# Designing a minibinder against a Butyricicoccus rhodanese-like protein

This site on a rhodanese-like domain-containing protein from Butyricicoccus mixes exposed hydrophobic side chains with arginines and other charged residues. A binder has to cover the greasy parts without stranding those charges away from water or a partner.

Target sequence: MQIYRKTTQQMMADTRDKLILDLRKNREFRLGTIPGAVHIYWEDLQNQMQELPKDKPIYMMCYTGETSDEFAQWMQEHGWEAYSIEDGYRGFYRWQITQE

Starting design, a 94-residue minibinder: MSEELRRELLNALYRIKERIDAREEELMTPEDRRAMLRYAKNASPENREKALDLLDLIMELYQKADFDLTKMPEEDLKKILKKTNEVIKMVKSA

Backbone model:
């Protein structure tokens, strides 16, 4: 069961107080990101895992989802409610243009 | 399709080509990305997919080069230029 994957639509529908992490490089983040996302490059995240909250959902994004899949899976095994946004930033901007 | 949206996309695509030609570090700006998305939102489904396929390609290959155009292999630059030219032709013929 792919309990660590959510689509962009599922994430946007989650109305709980949630943390969105953009794991991409700084230049990629500055080029465009999910509104409200906090930037932390995935290599830096490895050194800061214990600072992440365990009492709220965490959604993580890279461009295509592969790196965020690995983090979400590991984090769920270690007590976080963590999700990978399965289609990454590409999925977000494709979802965004279908709105309204 | 407004003439403004078409013009904004064409301007973004020509800027991308100019930066490739000049071997600048920055391939695509947030303005360029917004122009492509605004066009795609208002385009026919077929033209939307072509614009989005170009954006997907740029983002993929640019990210692979650590967002530094000077590090992009010539093969990747050729792929971007080819698809960019296809989109330019599409926009001009629409």
């Amino acid at each position: 069961m792919q309990i660590y994957r959510k689509t962009t639509q599922q994430m946007m529908a989650d109305t709980r107080d949630k943390l969105i992490l953009d794991l991409r490089k700084n230049r990629e983040f500055r080029l465009g990101t999910i509104p409200g996302a906090v930037h932390i490059y995935w290599e830096d995240l490895q050194n800061q895992m214990q600072e992440l909250p365990k009492d709220k959902p965490i959604y993580m994004m890279c461009y295509t989802g592969e790196t965020s899949d690995e983090f979400a899976q590991w984090m769920q095994e270690h007590g976080w409610e963590a999700y990978s946004i399965e289609d990454g930033y590409r999925g977000f901007y494709r979802w965004q243009i279908t709105q309204e | 399709m407004s003439e403004e949206l078409r013009r904004e996309l064409l301007n973004a695509l020509y800027r991308i080509k100019e930066r490739i030609d000049a071997r600048e570090e920055e391939l695509m700006t947030p303005e360029d990305r917004r122009a492509m998305l605004r066009y795609a939102k208002n385009a026919s489904p077929e033209n939307r997919e072509k614009a989005l396929d170009l954006l997907d390609l740029i983002m993929e290959l640019y990210q692979k080069a650590d967002f530094d155009l000077t590090k992009m292999p010539e093969e990747d630059l050729k792929k971007i230029l080819k698809k960019t030219n296809e989109v330019i032709k599409m926009v001009k013929s629409a």

All structures and binding changes here are computational predictions, not experimental observations. Every change is made in the binder, and each mutant is compared with the template, the best design up to that point.

## 1. Q63W

Q63W is predicted to be helpful and joins the template. In the binder's third helix, Gln63 only grazes target Glu28, and tryptophan does the same. The contacts do not explain the gain.

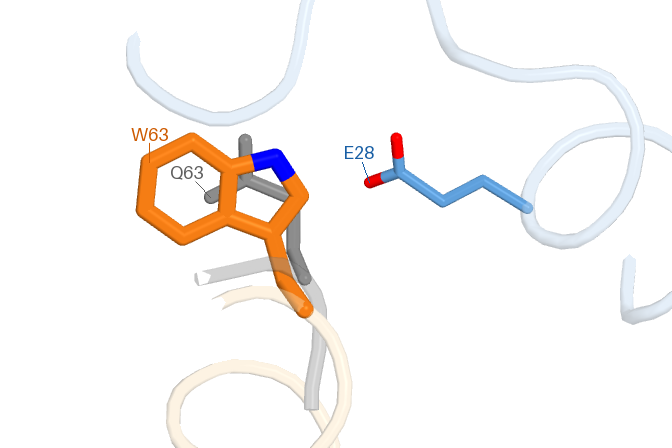
Q63W near target Glu28, with the old side chain gray, the new one orange and target residues blue. These views use one predicted model apiece and draw its polar contacts as dashes; the text counts only contacts that most of the models share.

## 2. P30S and K41L

With P30S and K41L, the binder is far less likely to bind, by the model, and no reliable complex emerges. In the template's second helix, Pro30 rests on target Leu31, while Lys41 lies against target Ile97 and hydrogen-bonds to the Gln99 backbone. This mutant cannot separate the two changes.

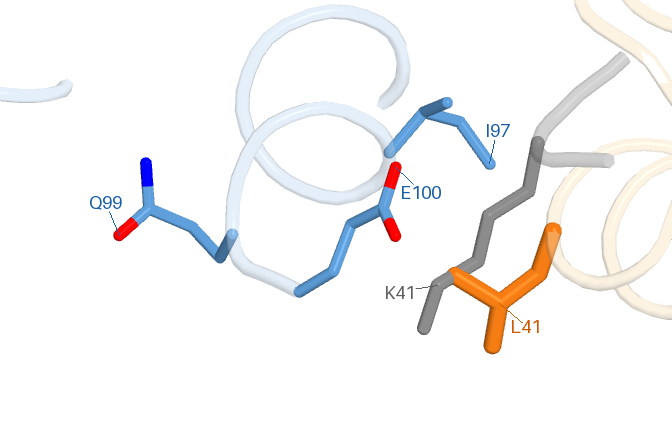
K41L with target Ile97, Gln99 and Glu100.

## 3. K41L

K41L alone is predicted to be very harmful, again leaving the binder without a dependable placement. Lysine offers a hydrocarbon stem to target Ile97 and an amino group to the Gln99 backbone. Leucine cannot donate that hydrogen bond, which probably helps anchor the binder.

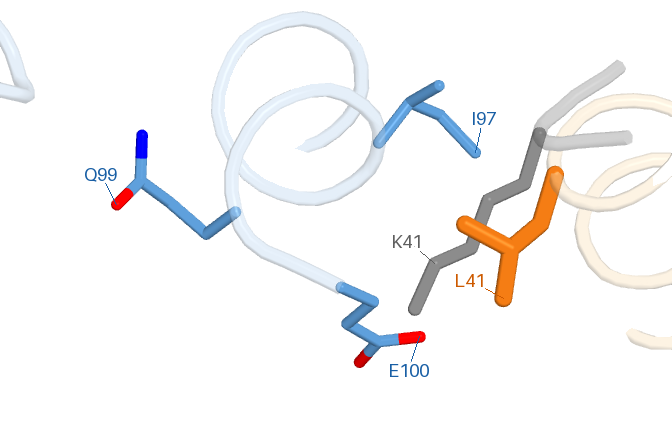
The single change K41L beside target Ile97, Gln99 and Glu100.

## 4. E49Q and D53L

Together, E49Q and D53L are predicted to be harmless, with no real gain, so the template stays. Both third-helix positions give up salt bridges to target Arg94. New contacts may compensate: binder Trp63 settles against target Glu28, and binder Asp66 makes a backbone hydrogen bond with target Arg27.

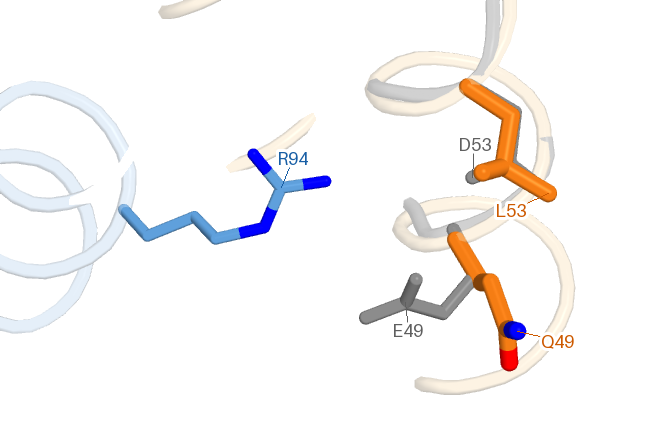
E49Q and D53L near target Arg94.

## 5. E49Q

On its own, E49Q is predicted to bind worse. Neutral glutamine loses the salt bridge to target Arg94, and binder Asp53 loses its bridge too. Comparison with mutant 4 suggests that D53L offsets the cost, perhaps because an unpaired aspartate is a liability here.

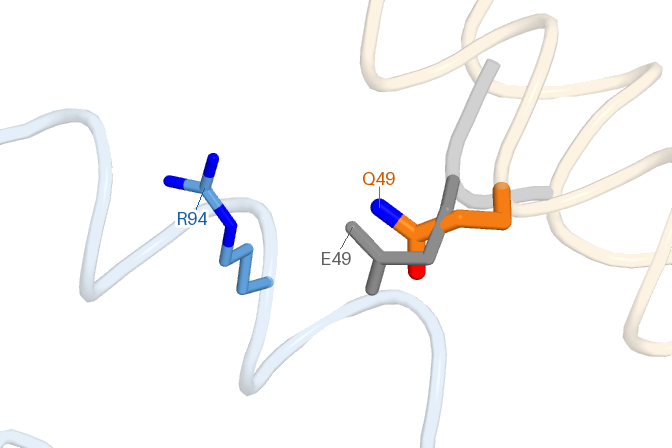
E49Q near target Arg94.

## 6. E26D and T29Y

E26D with T29Y leaves predicted binding about level, and neither is kept. In this binder loop, Asp26 gains a salt bridge to target Arg27, while Tyr29, like threonine, only brushes target Leu31. An exposed ion pair competes with water and may add little.

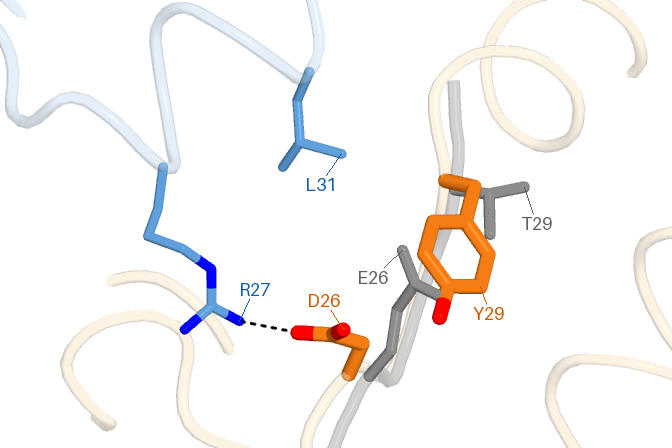
E26D and T29Y with target Arg27 and Leu31.

## 7. R33F

The R33F mutant is predicted to bind better and becomes the template. In the binder's second helix, Arg33 lies against target Tyr89 and hydrogen-bonds to it and to the Leu31 backbone. Phenylalanine gives up those bonds but packs against both Tyr89 and Tyr93. Covering these rings with a nonpolar group appears to be worth more than the lost polar contacts.

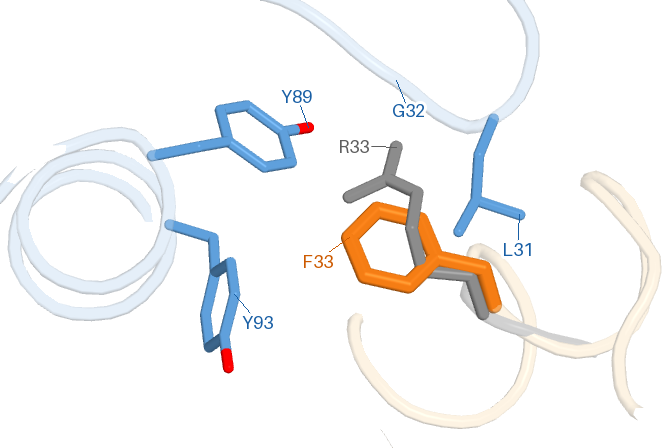
R33F among target Leu31, Gly32, Tyr89 and Tyr93.

## 8. L9F and F67H

L9F and F67H together are predicted to be helpful, and both are carried forward. Position 9, in the first helix, has no lasting target contact before or after. In the binder loop, His67 retains phenylalanine's packing against target Arg27 and Glu28 and its backbone hydrogen bond with Arg27.

Elsewhere, binder Met59 gains contact with target Tyr89 and Tyr93, while binder Asp56 loses its salt bridge to target Arg90. Neither change can be credited alone.

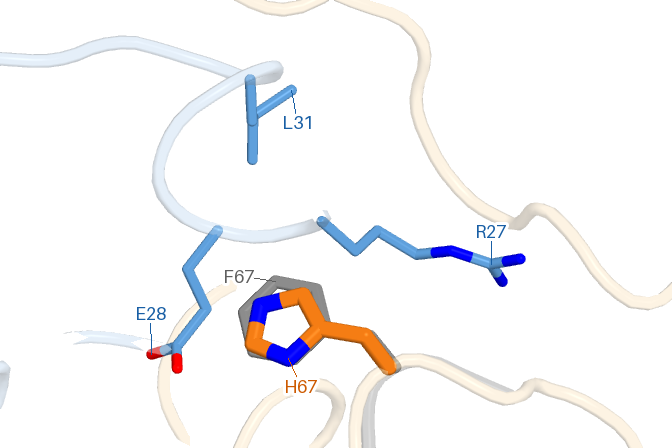
F67H with target Arg27, Glu28 and Leu31.

## 9. E25R, L52M and E60N

Combining E25R, L52M and E60N makes the binder more likely to bind, by the model, and all three enter the template. In the third helix, flexible Met52 adds target Tyr93 to leucine's contacts with Arg94 and Ile97. Asn60 keeps the backbone hydrogen bond with target Tyr63 and adds a side-chain bond. Binder Asp56 also regains its bridge to target Arg90.

In the binder loop, Arg25 replaces a salt bridge to target Arg27 with a nearby like charge. The other changes may outweigh that repulsion, but none is isolated.

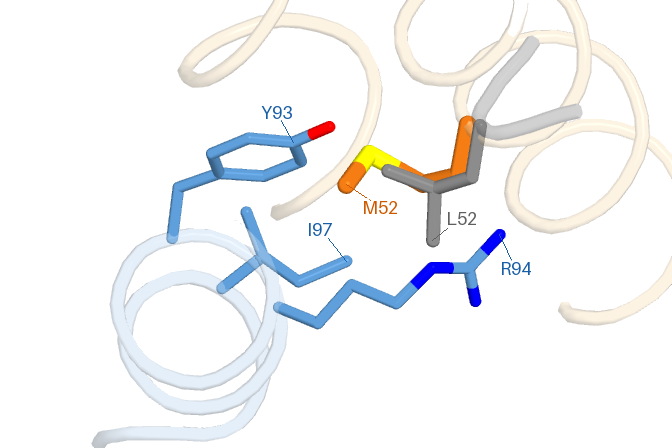
L52M against target Tyr93, Arg94 and Ile97.

## 10. K41L, M52Q and D66S

The set K41L, M52Q and D66S is predicted to bind much worse, with no trustworthy arrangement of the complex. Gln52 puts a polar group where methionine covers target Tyr93, Arg94 and Ile97, and Ser66 lacks the charge that pairs with target Lys25. Since K41L is damaging by itself, the result says little about either.

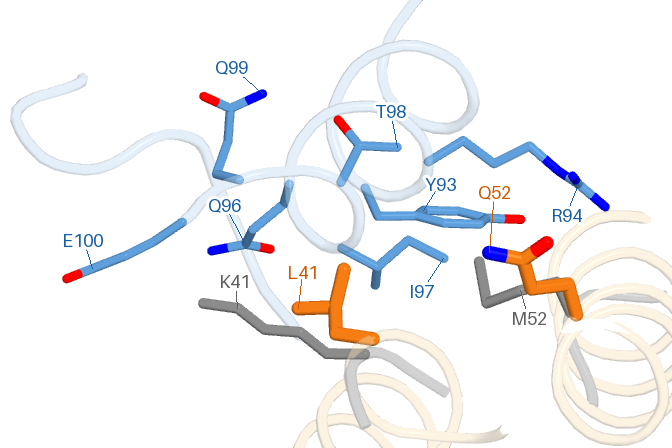
K41L and M52Q, laid onto the earlier design's pose, with target Tyr93, Arg94 and Gln96 through Glu100.

## 11. M59F

M59F is predicted to be very harmful. Phenylalanine touches the same target residues as this third-helix methionine: Leu31, Tyr63, Tyr89 and Tyr93. However, binder Asn60 loses its backbone bond with target Tyr63, and binder Trp63 leaves target Thr64. The rigid ring may fit poorly and displace its neighbors.

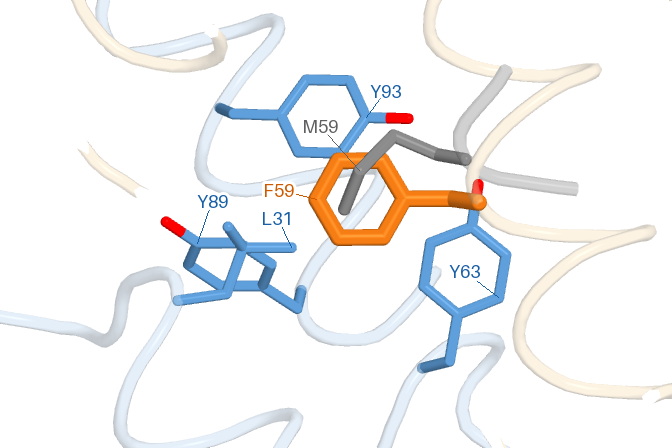
M59F among target Leu31, Tyr63, Tyr89 and Tyr93.

## 12. L55Y

L55Y makes binding far less likely, by the model. Like leucine, tyrosine at this third-helix position meets target Tyr93. Yet binder Leu37 comes away from target Tyr93 and Ile97, and binder Met52 from target Arg94, suggesting that the larger side chain wedges the interface open.

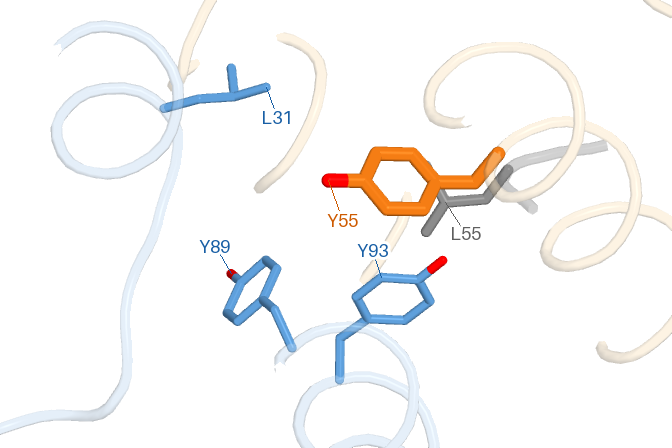
L55Y with target Leu31, Tyr89 and Tyr93.

## 13. L55V

L55V is predicted to be harmless but no improvement, so leucine stays. Valine still reaches target Tyr93, although binder Met59 loses its packing with target Tyr63, and binder Asn60 its side-chain bond to that residue. A smaller aliphatic group seems easier to accommodate than a ring.

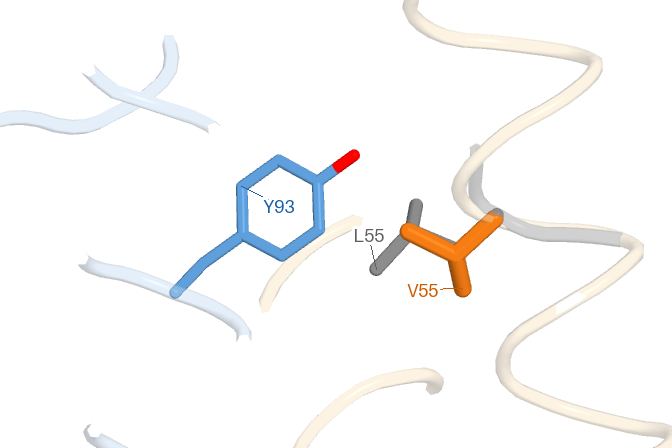
L55V beside target Tyr93.

## 14. N60R

Predicted binding hardly moves with N60R, and the template is unchanged. Arginine only skims target Tyr63, giving up asparagine's hydrogen bonds, so those bonds appear dispensable.

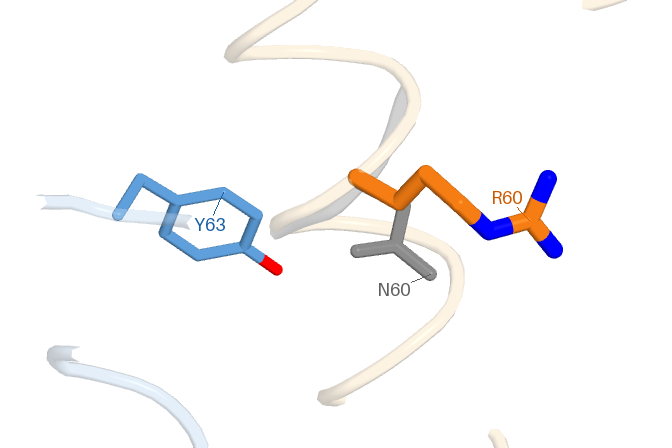
N60R near target Tyr63.

## 15. L55K

The L55K mutant is predicted to bind much worse. Lysine still lies against target Tyr93, but binder Met59 loses target Tyr89 and Tyr93, and binder Asn60 loses its side-chain bond to target Tyr63. Taken with tyrosine and valine, this suggests that position 55 needs a compact, nonpolar side chain.

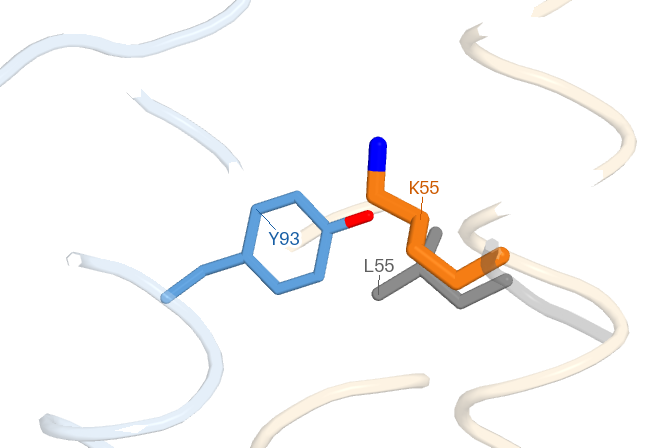
L55K beside target Tyr93.

## 16. R25Q and L37D

R25Q with L37D is predicted to be very harmful. Gln25 removes the like charge beside target Arg27. In the second helix, Asp37 abandons leucine's packing against target Tyr93 and Ile97, merely grazing Gln96 and Ile97, and binder Lys41 also slips off Ile97. A carboxylate on this hydrophobic patch is the likelier cause, though it is not tested alone.

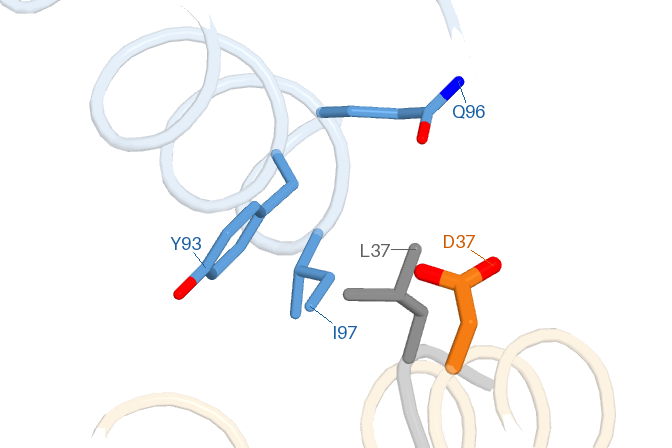
L37D with target Tyr93, Gln96 and Ile97.

## 17. L37V

By the model, L37V is about as likely to bind as the template, and it is not adopted. Valine shifts from target Tyr93 and Ile97 to Gln96. Binder Lys41 gains a bond to the target Gln96 backbone, binder Met52 trades target Tyr93 for Thr98, and binder Asp53 loses its bridge to target Arg94. The interface seems able to rearrange around a smaller hydrophobic residue.

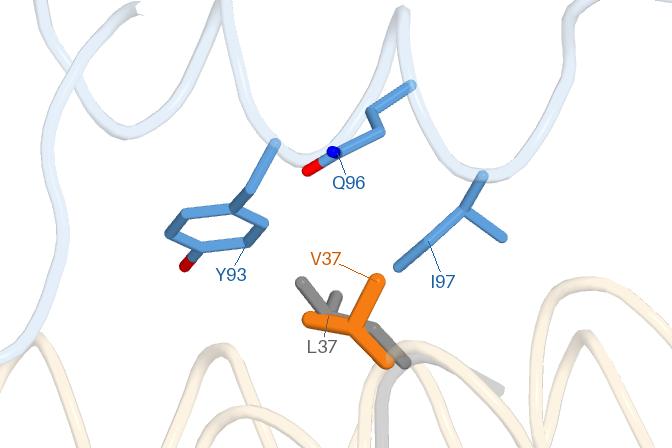
L37V with target Tyr93, Gln96 and Ile97.

## 18. F33V, R48E and E49K

F33V, R48E and E49K together are predicted to bind worse, so the template stands. Val33 only brushes target Leu31, where phenylalanine covers Leu31, Tyr89 and Tyr93, although binder Tyr62 now reaches Leu31. Glu48 keeps arginine's contact with target Ile97, and position 49 has no stable contact before or after. Lost aromatic packing is a plausible cause, but the charge reversals may contribute.

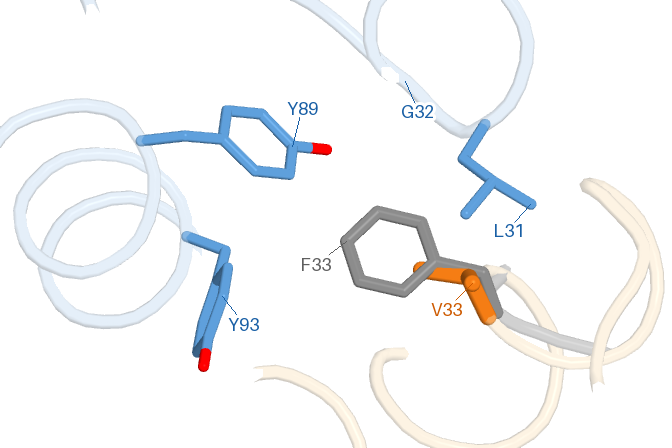
F33V with target Leu31, Gly32, Tyr89 and Tyr93.

## The best design

Mutant 9 is the best overall, carrying L9F, E25R, R33F, L52M, E60N, Q63W and F67H. It is predicted to bind far better than the starting design, with a confidently modelled interface.

Final sequence: MSEELRREFLNALYRIKERIDARERELMTPEDFRAMLRYAKNASPENREKAMDLLDLIMNLYWKADHDLTKMPEEDLKKILKKTNEVIKMVKSA

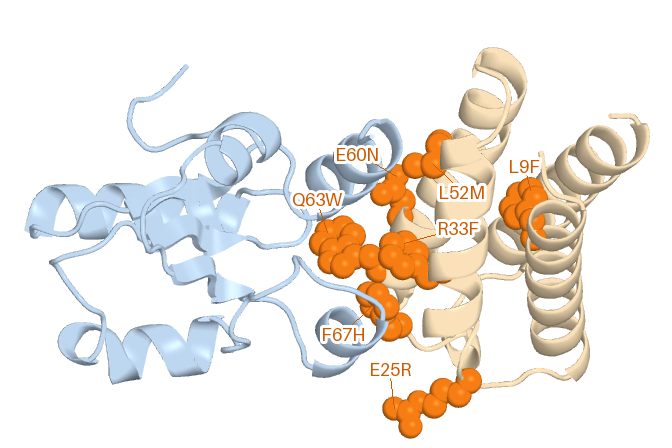
The final complex, with the target pale blue, the binder pale orange and side chains that differ from the start as orange spheres.

## What this target wants

The predictions favor well-fitted nonpolar cover over target Leu31, Tyr89, Tyr93 and Ile97. On the binder, that means phenylalanine at 33, leucine or valine at 37 and 55, and flexible methionine at 59. Met52 belongs to the same patch, though its contribution is not isolated.

Around this core, the predictions favor Lys41, which bonds to the target backbone, and Trp63, whose advantage is unexplained. In the final model, binder Asp56 pairs with target Arg90 and Arg94, binder Asp53 with Arg94, and binder Asp66 with target Lys25. Some polar contacts, including those of binder Asp53 and Asn60, can be lost at little predicted cost.

The model disfavors leucine at binder position 41, phenylalanine at 59, tyrosine or lysine at 55 and, less certainly, aspartate at 37 or glutamine at 49 while Asp53 remains. A side chain that keeps its own contacts can still lower predicted binding, apparently by disturbing those of its neighbors.